# Substitutions in a nanobody against a LysR family regulator

The target was a LysR family transcriptional regulator from Lactobacillaceae.

Target sequence, possibly a single domain: MENRLLDFLEAIQSQPSMTKAAQSIFVSQPYISRVIKKAEADYRISLVDRDHRPIQLTYAGERLLAYLKSAAHLNQAMTTEMTQLRENESQTISLGITPPVAMAWFPQTLPAFYQQFPNMRTRIVEVSTSEAEKLLVDEQLDFFIGKTIHKPQVVSLPLTTVALSLIIPKSFSFFFGQVRSGARSPLMC

Starting nanobody, numbered sequentially along the chain: QVQLQESGGGLVQAGGSLRLSCTASGRTSNIKEMGWFRQAPGKDREFVAAITRDYPFGDNAGSVKGRFTISRDNAKNTVYLQMNSLKPEDTAVYYCAALVYPEDSPYRRETYWGQGTQVTVSS

This is the structural model for those sequences.
Amino acid sequence: MENRLLDFLEAIQSQPSMTKAAQSIFVSQPYISRVIKKAEADYRISLVDRDHRPIQLTYAGERLLAYLKSAAHLNQAMTTEMTQLRENESQTISLGITPPVAMAWFPQTLPAFYQQFPNMRTRIVEVSTSEAEKLLVDEQLDFFIGKTIHKPQVVSLPLTTVALSLIIPKSFSFFFGQVRSGARSPLMC
Amino acid sequence: QVQLQESGGGLVQAGGSLRLSCTASGRTSNIKEMGWFRQAPGKDREFVAAITRDYPFGDNAGSVKGRFTISRDNAKNTVYLQMNSLKPEDTAVYYCAALVYPEDSPYRRETYWGQGTQVTVSS
Repeated sequence: MENRLLDFLEAIQSQPSMTKAAQSIFVSQPYISRVIKKAEADYRISLVDRDHRPIQLTYAGERLLAYLKSAAHLNQAMTTEMTQLRENESQTISLGITPPVAMAWFPQTLPAFYQQFPNMRTRIVEVSTSEAEKLLVDEQLDFFIGKTIHKPQVVSLPLTTVALSLIIPKSFSFFFGQVRSGARSPLMC
Repeated sequence: QVQLQESGGGLVQAGGSLRLSCTASGRTSNIKEMGWFRQAPGKDREFVAAITRDYPFGDNAGSVKGRFTISRDNAKNTVYLQMNSLKPEDTAVYYCAALVYPEDSPYRRETYWGQGTQVTVSS
């Protein structure tokens, strides 16, 4: 609820009569008069010089208006800063990685990302594929780099394909000429 | 910029009723209050009634208290003035007005006016 006393004192300062002041802020003259009189009772001092033509604030009224204006600006600055802090928090991107895959890939990729998005804040967390699946579906994680996840709630984009190699010690003498070429499984990534 | 469009004026017999409406368009999110003023021939414009967006309290001039009711339809950005028990002294041009607080100051105000609608109450 807005403090109407600021509006009332400002209107009296800028208008030639209580009636015109009331009109400028869309209230009846008895209403503005009642609010001012209550404030004068609360502070036990006159705020308006009703005998002066045109109507004017007393010195106390002018000082109170100055304080109310300062308080309104401070409240506006506070609200603005809280909004900016909230928006900065919501602009932080959470990124999950699995150590074996992402760690080999990540140092080469991250600098280029930040060059394109220098104001992006990221929070990097180590998670398993099964934990990442839950967090992505619950919207508690924004991105995951790791094995493909097949859920309707997520989109998976391929980054690379891991090649599978069969490594056999050359000292393996009982089968030196018959190194098994293993069939690649289409499920191996 | 706010634009205001009034309707509902006309000629009515004393004791009759009229309903005025005023629809706001443009940058209506900054409107804090809407209301009605009237100006009889040869007289100064005077406050009739107003209602705020932020709470249900409305205020009426003493001369129309009990006879006029202001109401609001926020979905249509429209305010209504229901005028009952009309008297010849209610004859005037009725203006819709909107009080706007610009975002760059917590205490500066701007007032926008409609074109006015004539209300004539015959004896």

All structures and changes in binding described here came from computation, and none was measured.

1. L99P ranked far lower than the starting design, which remained the reference. Leu99, in the nanobody's CDR3 loop, had rested against the target's Ile25 and Phe26, a natural match of nonpolar side chains. With proline, the nanobody could not be placed reliably on the target. Proline has less reach and restricts the backbone, so it may have spoiled both the packing and the loop's shape.

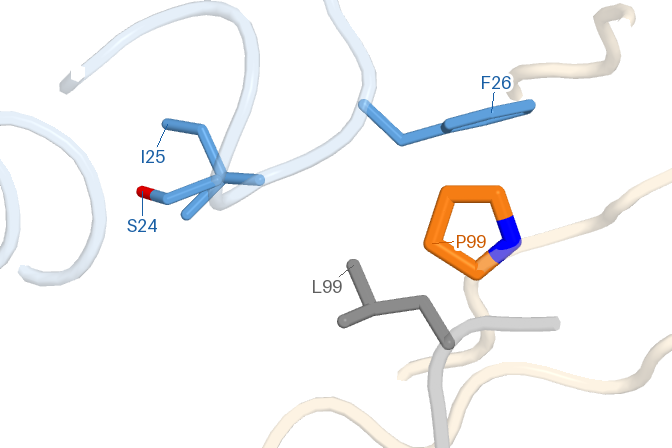
L99P beside target Ser24, Ile25 and Phe26, with the old side chain in gray, the new one in orange and target residues in blue. Throughout, dashed lines are the polar contacts of just the one model drawn; the text counts only contacts that most of the models share.

2. G35W/Y101N was predicted to destabilize the complex severely. In the reference, Gly35 of CDR1 only grazed target Phe26, while Tyr101 of CDR3 lay against target Asp7 and hydrogen-bonded to it. The variant gave no dependable binding geometry. Tryptophan may have crowded the space around Phe26, or asparagine may have fallen short of Asp7, but the two effects could not be separated.

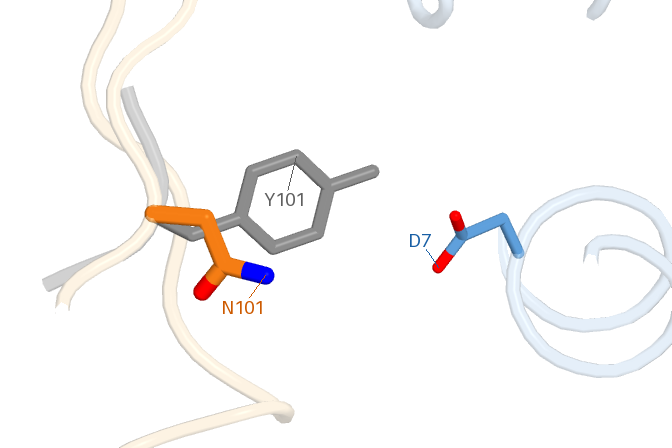
Y101N near target Asp7, with the variant laid onto the reference pose.

3. With T111I, the modelled interaction got weaker. Thr111 in CDR3 had been another neighbor of target Phe26. Isoleucine might seem a good partner for an aromatic ring, but it adds bulk and removes a hydroxyl group. The variant's placement was too uncertain to show whether either mattered.

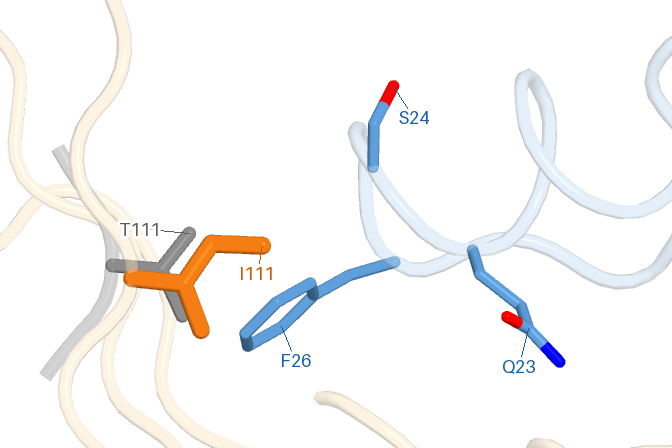
T111I with target Gln23, Ser24 and Phe26.

4. L99G ranked lower than the reference. Glycine removed the CDR3 side chain that had touched target Ile25 and Phe26, and no convincing complex emerged. Lost hydrophobic contact and a more flexible loop are both plausible causes. Together with the proline result, this suggested that the leucine side chain itself was useful.

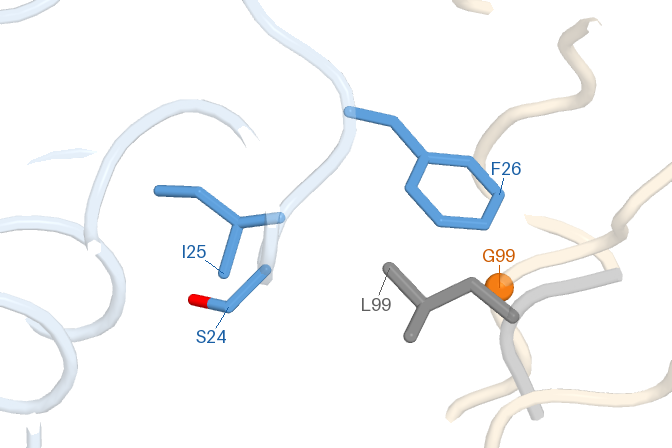
L99G alongside target Ser24, Ile25 and Phe26.

5. E33M improved the modelled interface greatly and became the new reference. Glu33 in CDR1 had formed a salt bridge with target Arg4 while also lying against target Phe26. Methionine gave up the salt bridge and kept the ring contact, and the nanobody's Phe57 gained a contact with target Val27. A flexible, nonpolar side chain probably suited Phe26 better than a carboxylate, which is costly to shield from water even when it has a charged partner.

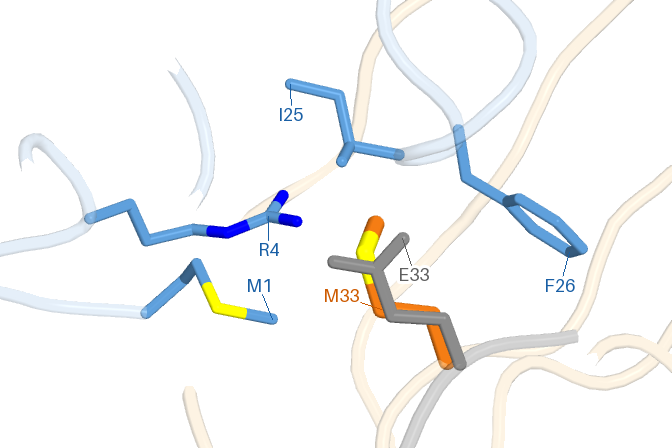
E33M among target Met1, Arg4, Ile25 and Phe26.

6. Added to the E33M reference, L99F made the modelled interaction much weaker. Phenylalanine preserved the hydrophobic character of the CDR3 leucine facing target Ile25 and Phe26, yet the variant had no reliable pose. Its broad, rigid ring may not have fitted. Since glycine and proline had also ranked lower, the site appeared to select for size and shape.

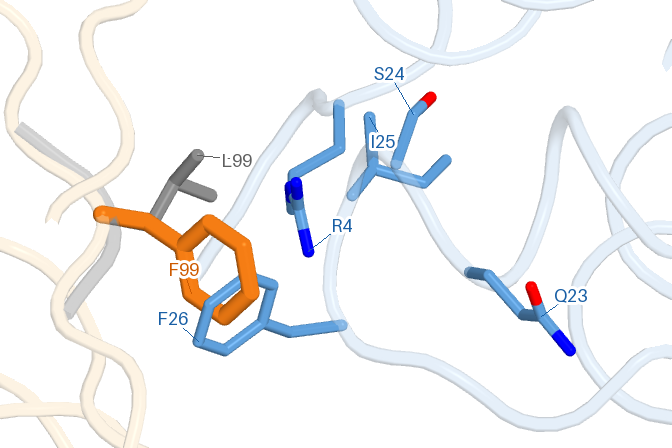
L99F superimposed on the reference pose, with target Arg4, Gln23, Ser24, Ile25 and Phe26.

7. The modelled interface deteriorated sharply with D59Q/Y107H. Asp59 in CDR2 had hydrogen-bonded to both the backbone and the side chain of target Ser28. Glutamine kept only the backbone bond and leaned on target Val27 and Tyr31. In CDR3, histidine retained Tyr107's packing against target Leu6, Lys69 and His73 but lost the hydrogen bond to His73. Elsewhere, the nanobody's Phe57 and Pro106 parted from target Val27 and Ala72, respectively, while its Arg109 reached target Ala11. The lost bonds and packing may explain the drop, though neither substitution was tested alone.

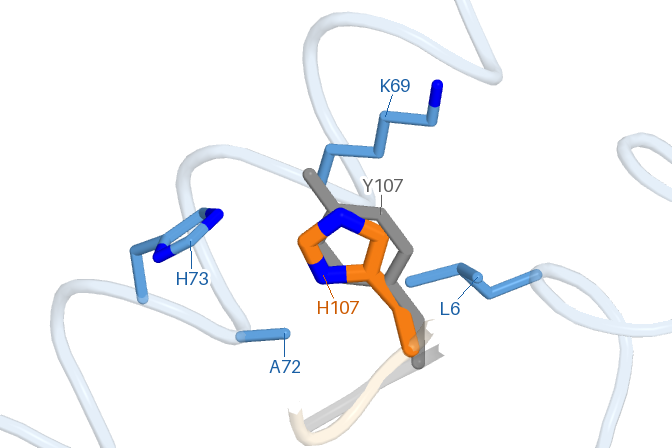
Y107H with target Leu6, Lys69, Ala72 and His73.

8. Y55G/T111S ranked about level with the reference and was not kept. Glycine removed the contacts of CDR2's Tyr55 with target Met1 and Glu2, and serine lacked Thr111's steady contact with target Phe26. Within CDR2, Asp59 traded its hydrogen bonds to target Ser28 for packing against target Tyr31, and the backbone of Gly58 bonded to Ser28 instead. Either the lost contacts mattered little or the new ones made up for them.

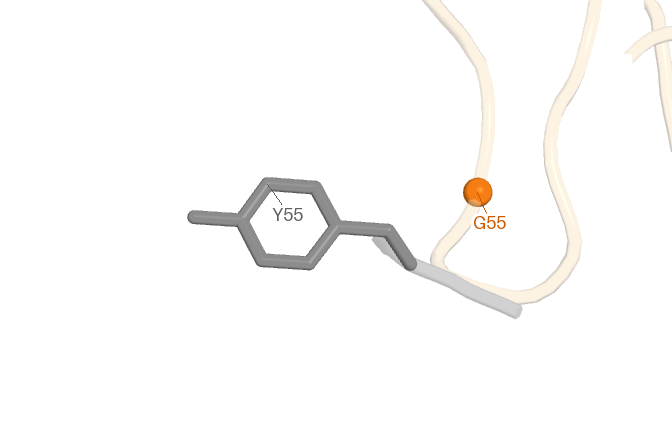
Y55G with the reference nanobody laid onto the variant's pose and no target residue close enough to draw.

9. R109L was predicted to destabilize the complex greatly. Arg109 in CDR3 had done two jobs, forming a salt bridge with Glu10 on a target helix and resting against target Ile25. Leucine offers a nonpolar surface but lacks arginine's charge and length, and the variant could not be positioned with confidence. This salt bridge seemed harder to spare than the one given up by E33M.

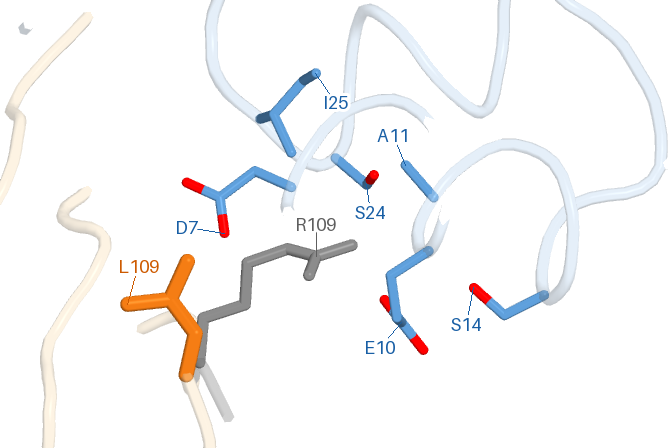
R109L overlaid on the reference pose, with target Asp7, Glu10, Ala11, Ser14, Ser24 and Ile25.

10. Y55F left the modelled interaction essentially unchanged, and the reference stood. Without its hydroxyl group, this CDR2 ring no longer made steady contact with target Met1 and Glu2. As in variant 8, losing touch with the start of the target chain carried no evident cost, suggesting that these contacts were peripheral.

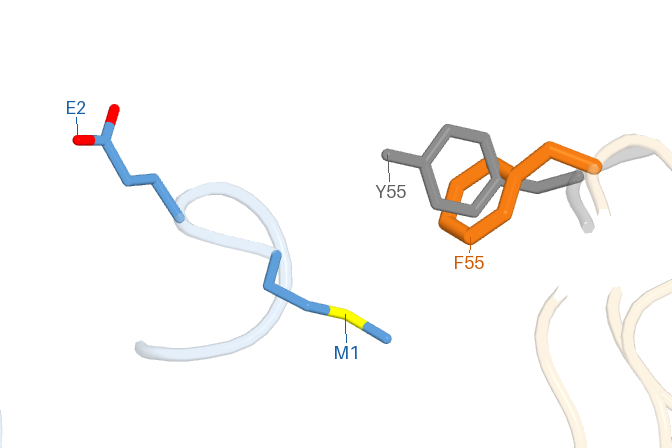
Y55F near target Met1 and Glu2.

11. D59Q/T111I ranked lower than the reference. The nanobody's Gln59 again lay against target Val27 and Tyr31, this time bonding to the side chain of target Ser28 but not its backbone. In CDR3, Ile111 touched target Ser24 as well as Phe26, while CDR2's Phe57 lost target Val27. Extra packing at the substituted positions therefore did not produce a better design. T111I had already ranked lower in the starting design, so the decline could not be pinned on glutamine.

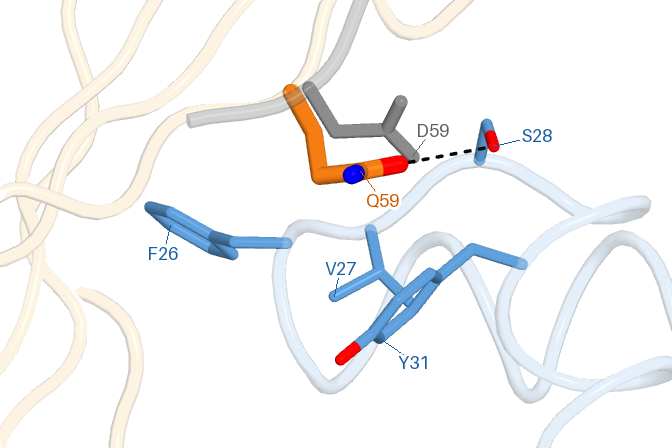
D59Q beside target Phe26, Val27, Ser28 and Tyr31.

12. With D59I/P106Y, the modelled interaction became far weaker. An isoleucine side chain cannot make the hydrogen bonds that CDR2's Asp59 had offered target Ser28. In CDR3, a large tyrosine replaced the compact Pro106, which had sat against Ala72, His73 and Gln76 on a target helix. Either substitution could have disrupted the fit, and there was no trustworthy pose to help distinguish them.

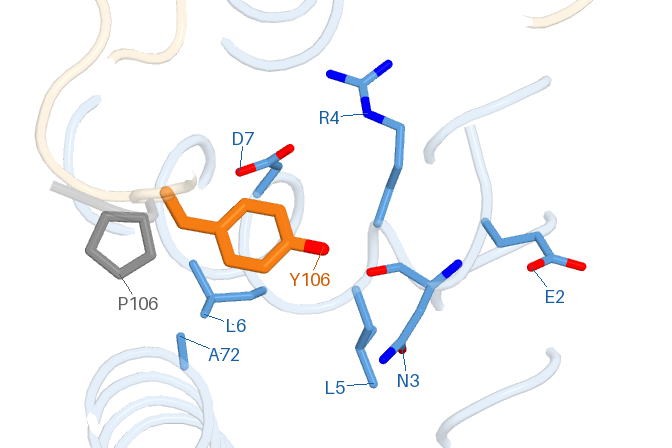
P106Y laid onto the reference pose, with target Glu2, Asn3, Arg4, Leu5, Leu6, Asp7 and Ala72.

13. K32V was predicted to destabilize the complex. Neither lysine nor valine at this CDR1 position touched the target consistently, so the contacts did not explain the result. An indirect effect on the loop carrying the neighboring Met33 is one possibility.

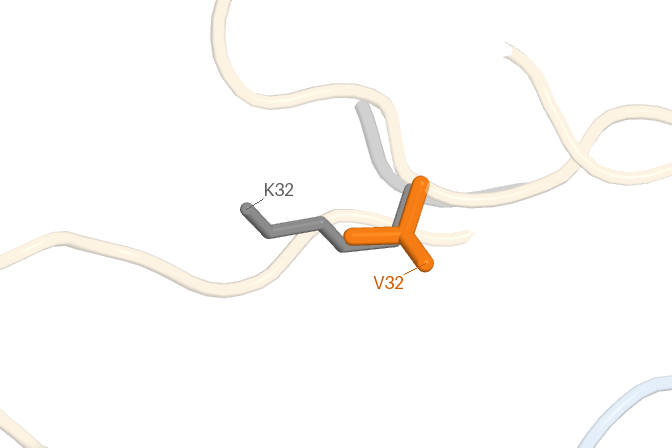
K32V, with no target residue near enough to be shown.

14. T52Y made no appreciable difference to the ranking and was set aside. Neither side chain at this CDR2 position made a lasting target contact. Nearby, the rearrangement from variant 8 returned: the nanobody's Gly58 backbone took over the bonds to target Ser28, and its Asp59 settled against target Tyr31. The loop seemed to have two comparable ways of engaging Ser28.

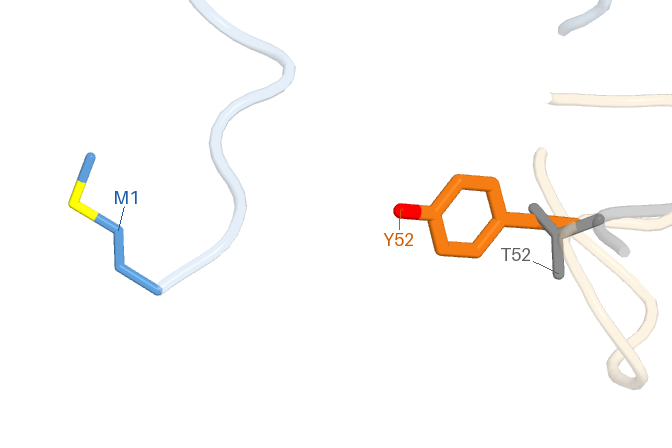
T52Y with target Met1.

15. G58T/Y101R was predicted to stabilize the complex, and both substitutions were carried forward. In CDR3, arginine replaced Tyr101's hydrogen bond and packing against target Asp7 with a salt bridge. Thr58 in CDR2, like the glycine before it, had no steady target contact. The new charge pair is the more visible explanation, but threonine could have influenced its own loop, so the gain belongs to the two together.

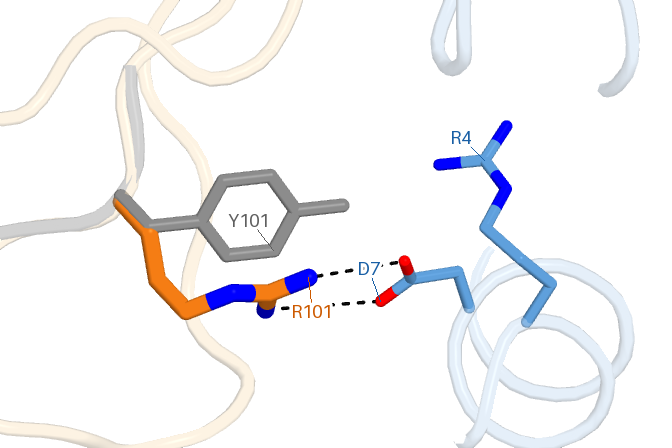
Y101R with target Arg4 and Asp7.

The best design overall carried E33M/G58T/Y101R. It ranked far higher than the starting nanobody, and its interface was predicted with confidence.

Final sequence: QVQLQESGGGLVQAGGSLRLSCTASGRTSNIKMMGWFRQAPGKDREFVAAITRDYPFTDNAGSVKGRFTISRDNAKNTVYLQMNSLKPEDTAVYYCAALVRPEDSPYRRETYWGQGTQVTVSS

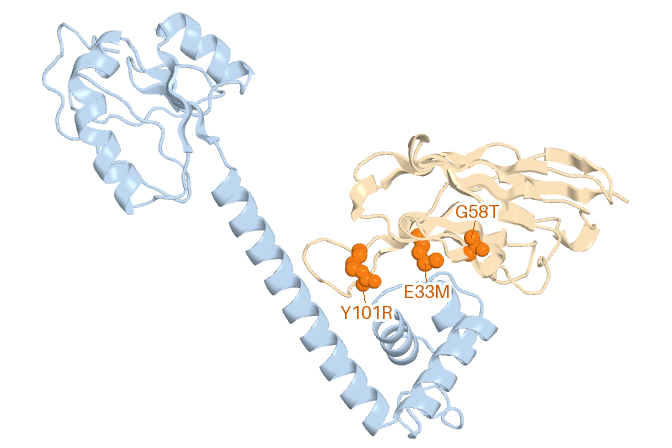
The whole final complex, with the target in pale blue, the nanobody in pale orange and the side chains changed by E33M/G58T/Y101R as orange spheres.

Against this target, the predictions favor a close-fitting, largely nonpolar pocket around its loop residue Phe26. The nanobody built that pocket from Met33, Ala50, Ala97, Leu99 and Thr111, together with framework residues Phe37 and Phe47. Methionine was much preferred to glutamate at position 33, even at the price of a salt bridge, and leucine outranked every alternative tried at 99. The two alanines and the framework residues were never varied.

Around the pocket, the predictions favor positive charges facing the target's acidic helix residues: Arg109 opposite target Glu10, and Arg101, tested only alongside Thr58, opposite target Asp7. They also favor a hydrogen-bond partner for target Ser28, supplied by the nanobody's Asp59 or the adjacent backbone. The nanobody's compact Pro106 and aromatic Tyr107 seem worth keeping against the helix around target His73, although both were changed only in paired substitutions. Nanobody positions 52 and 55 tolerated what was tried.

In the binder, the predictions argue against glycine, proline or phenylalanine at 99, leucine at 109, isoleucine at 111 and valine at 32. G35W/Y101N also ranked far lower, in keeping with a broader caution: added hydrophobic bulk near target Phe26 is expected to help only where its shape fits.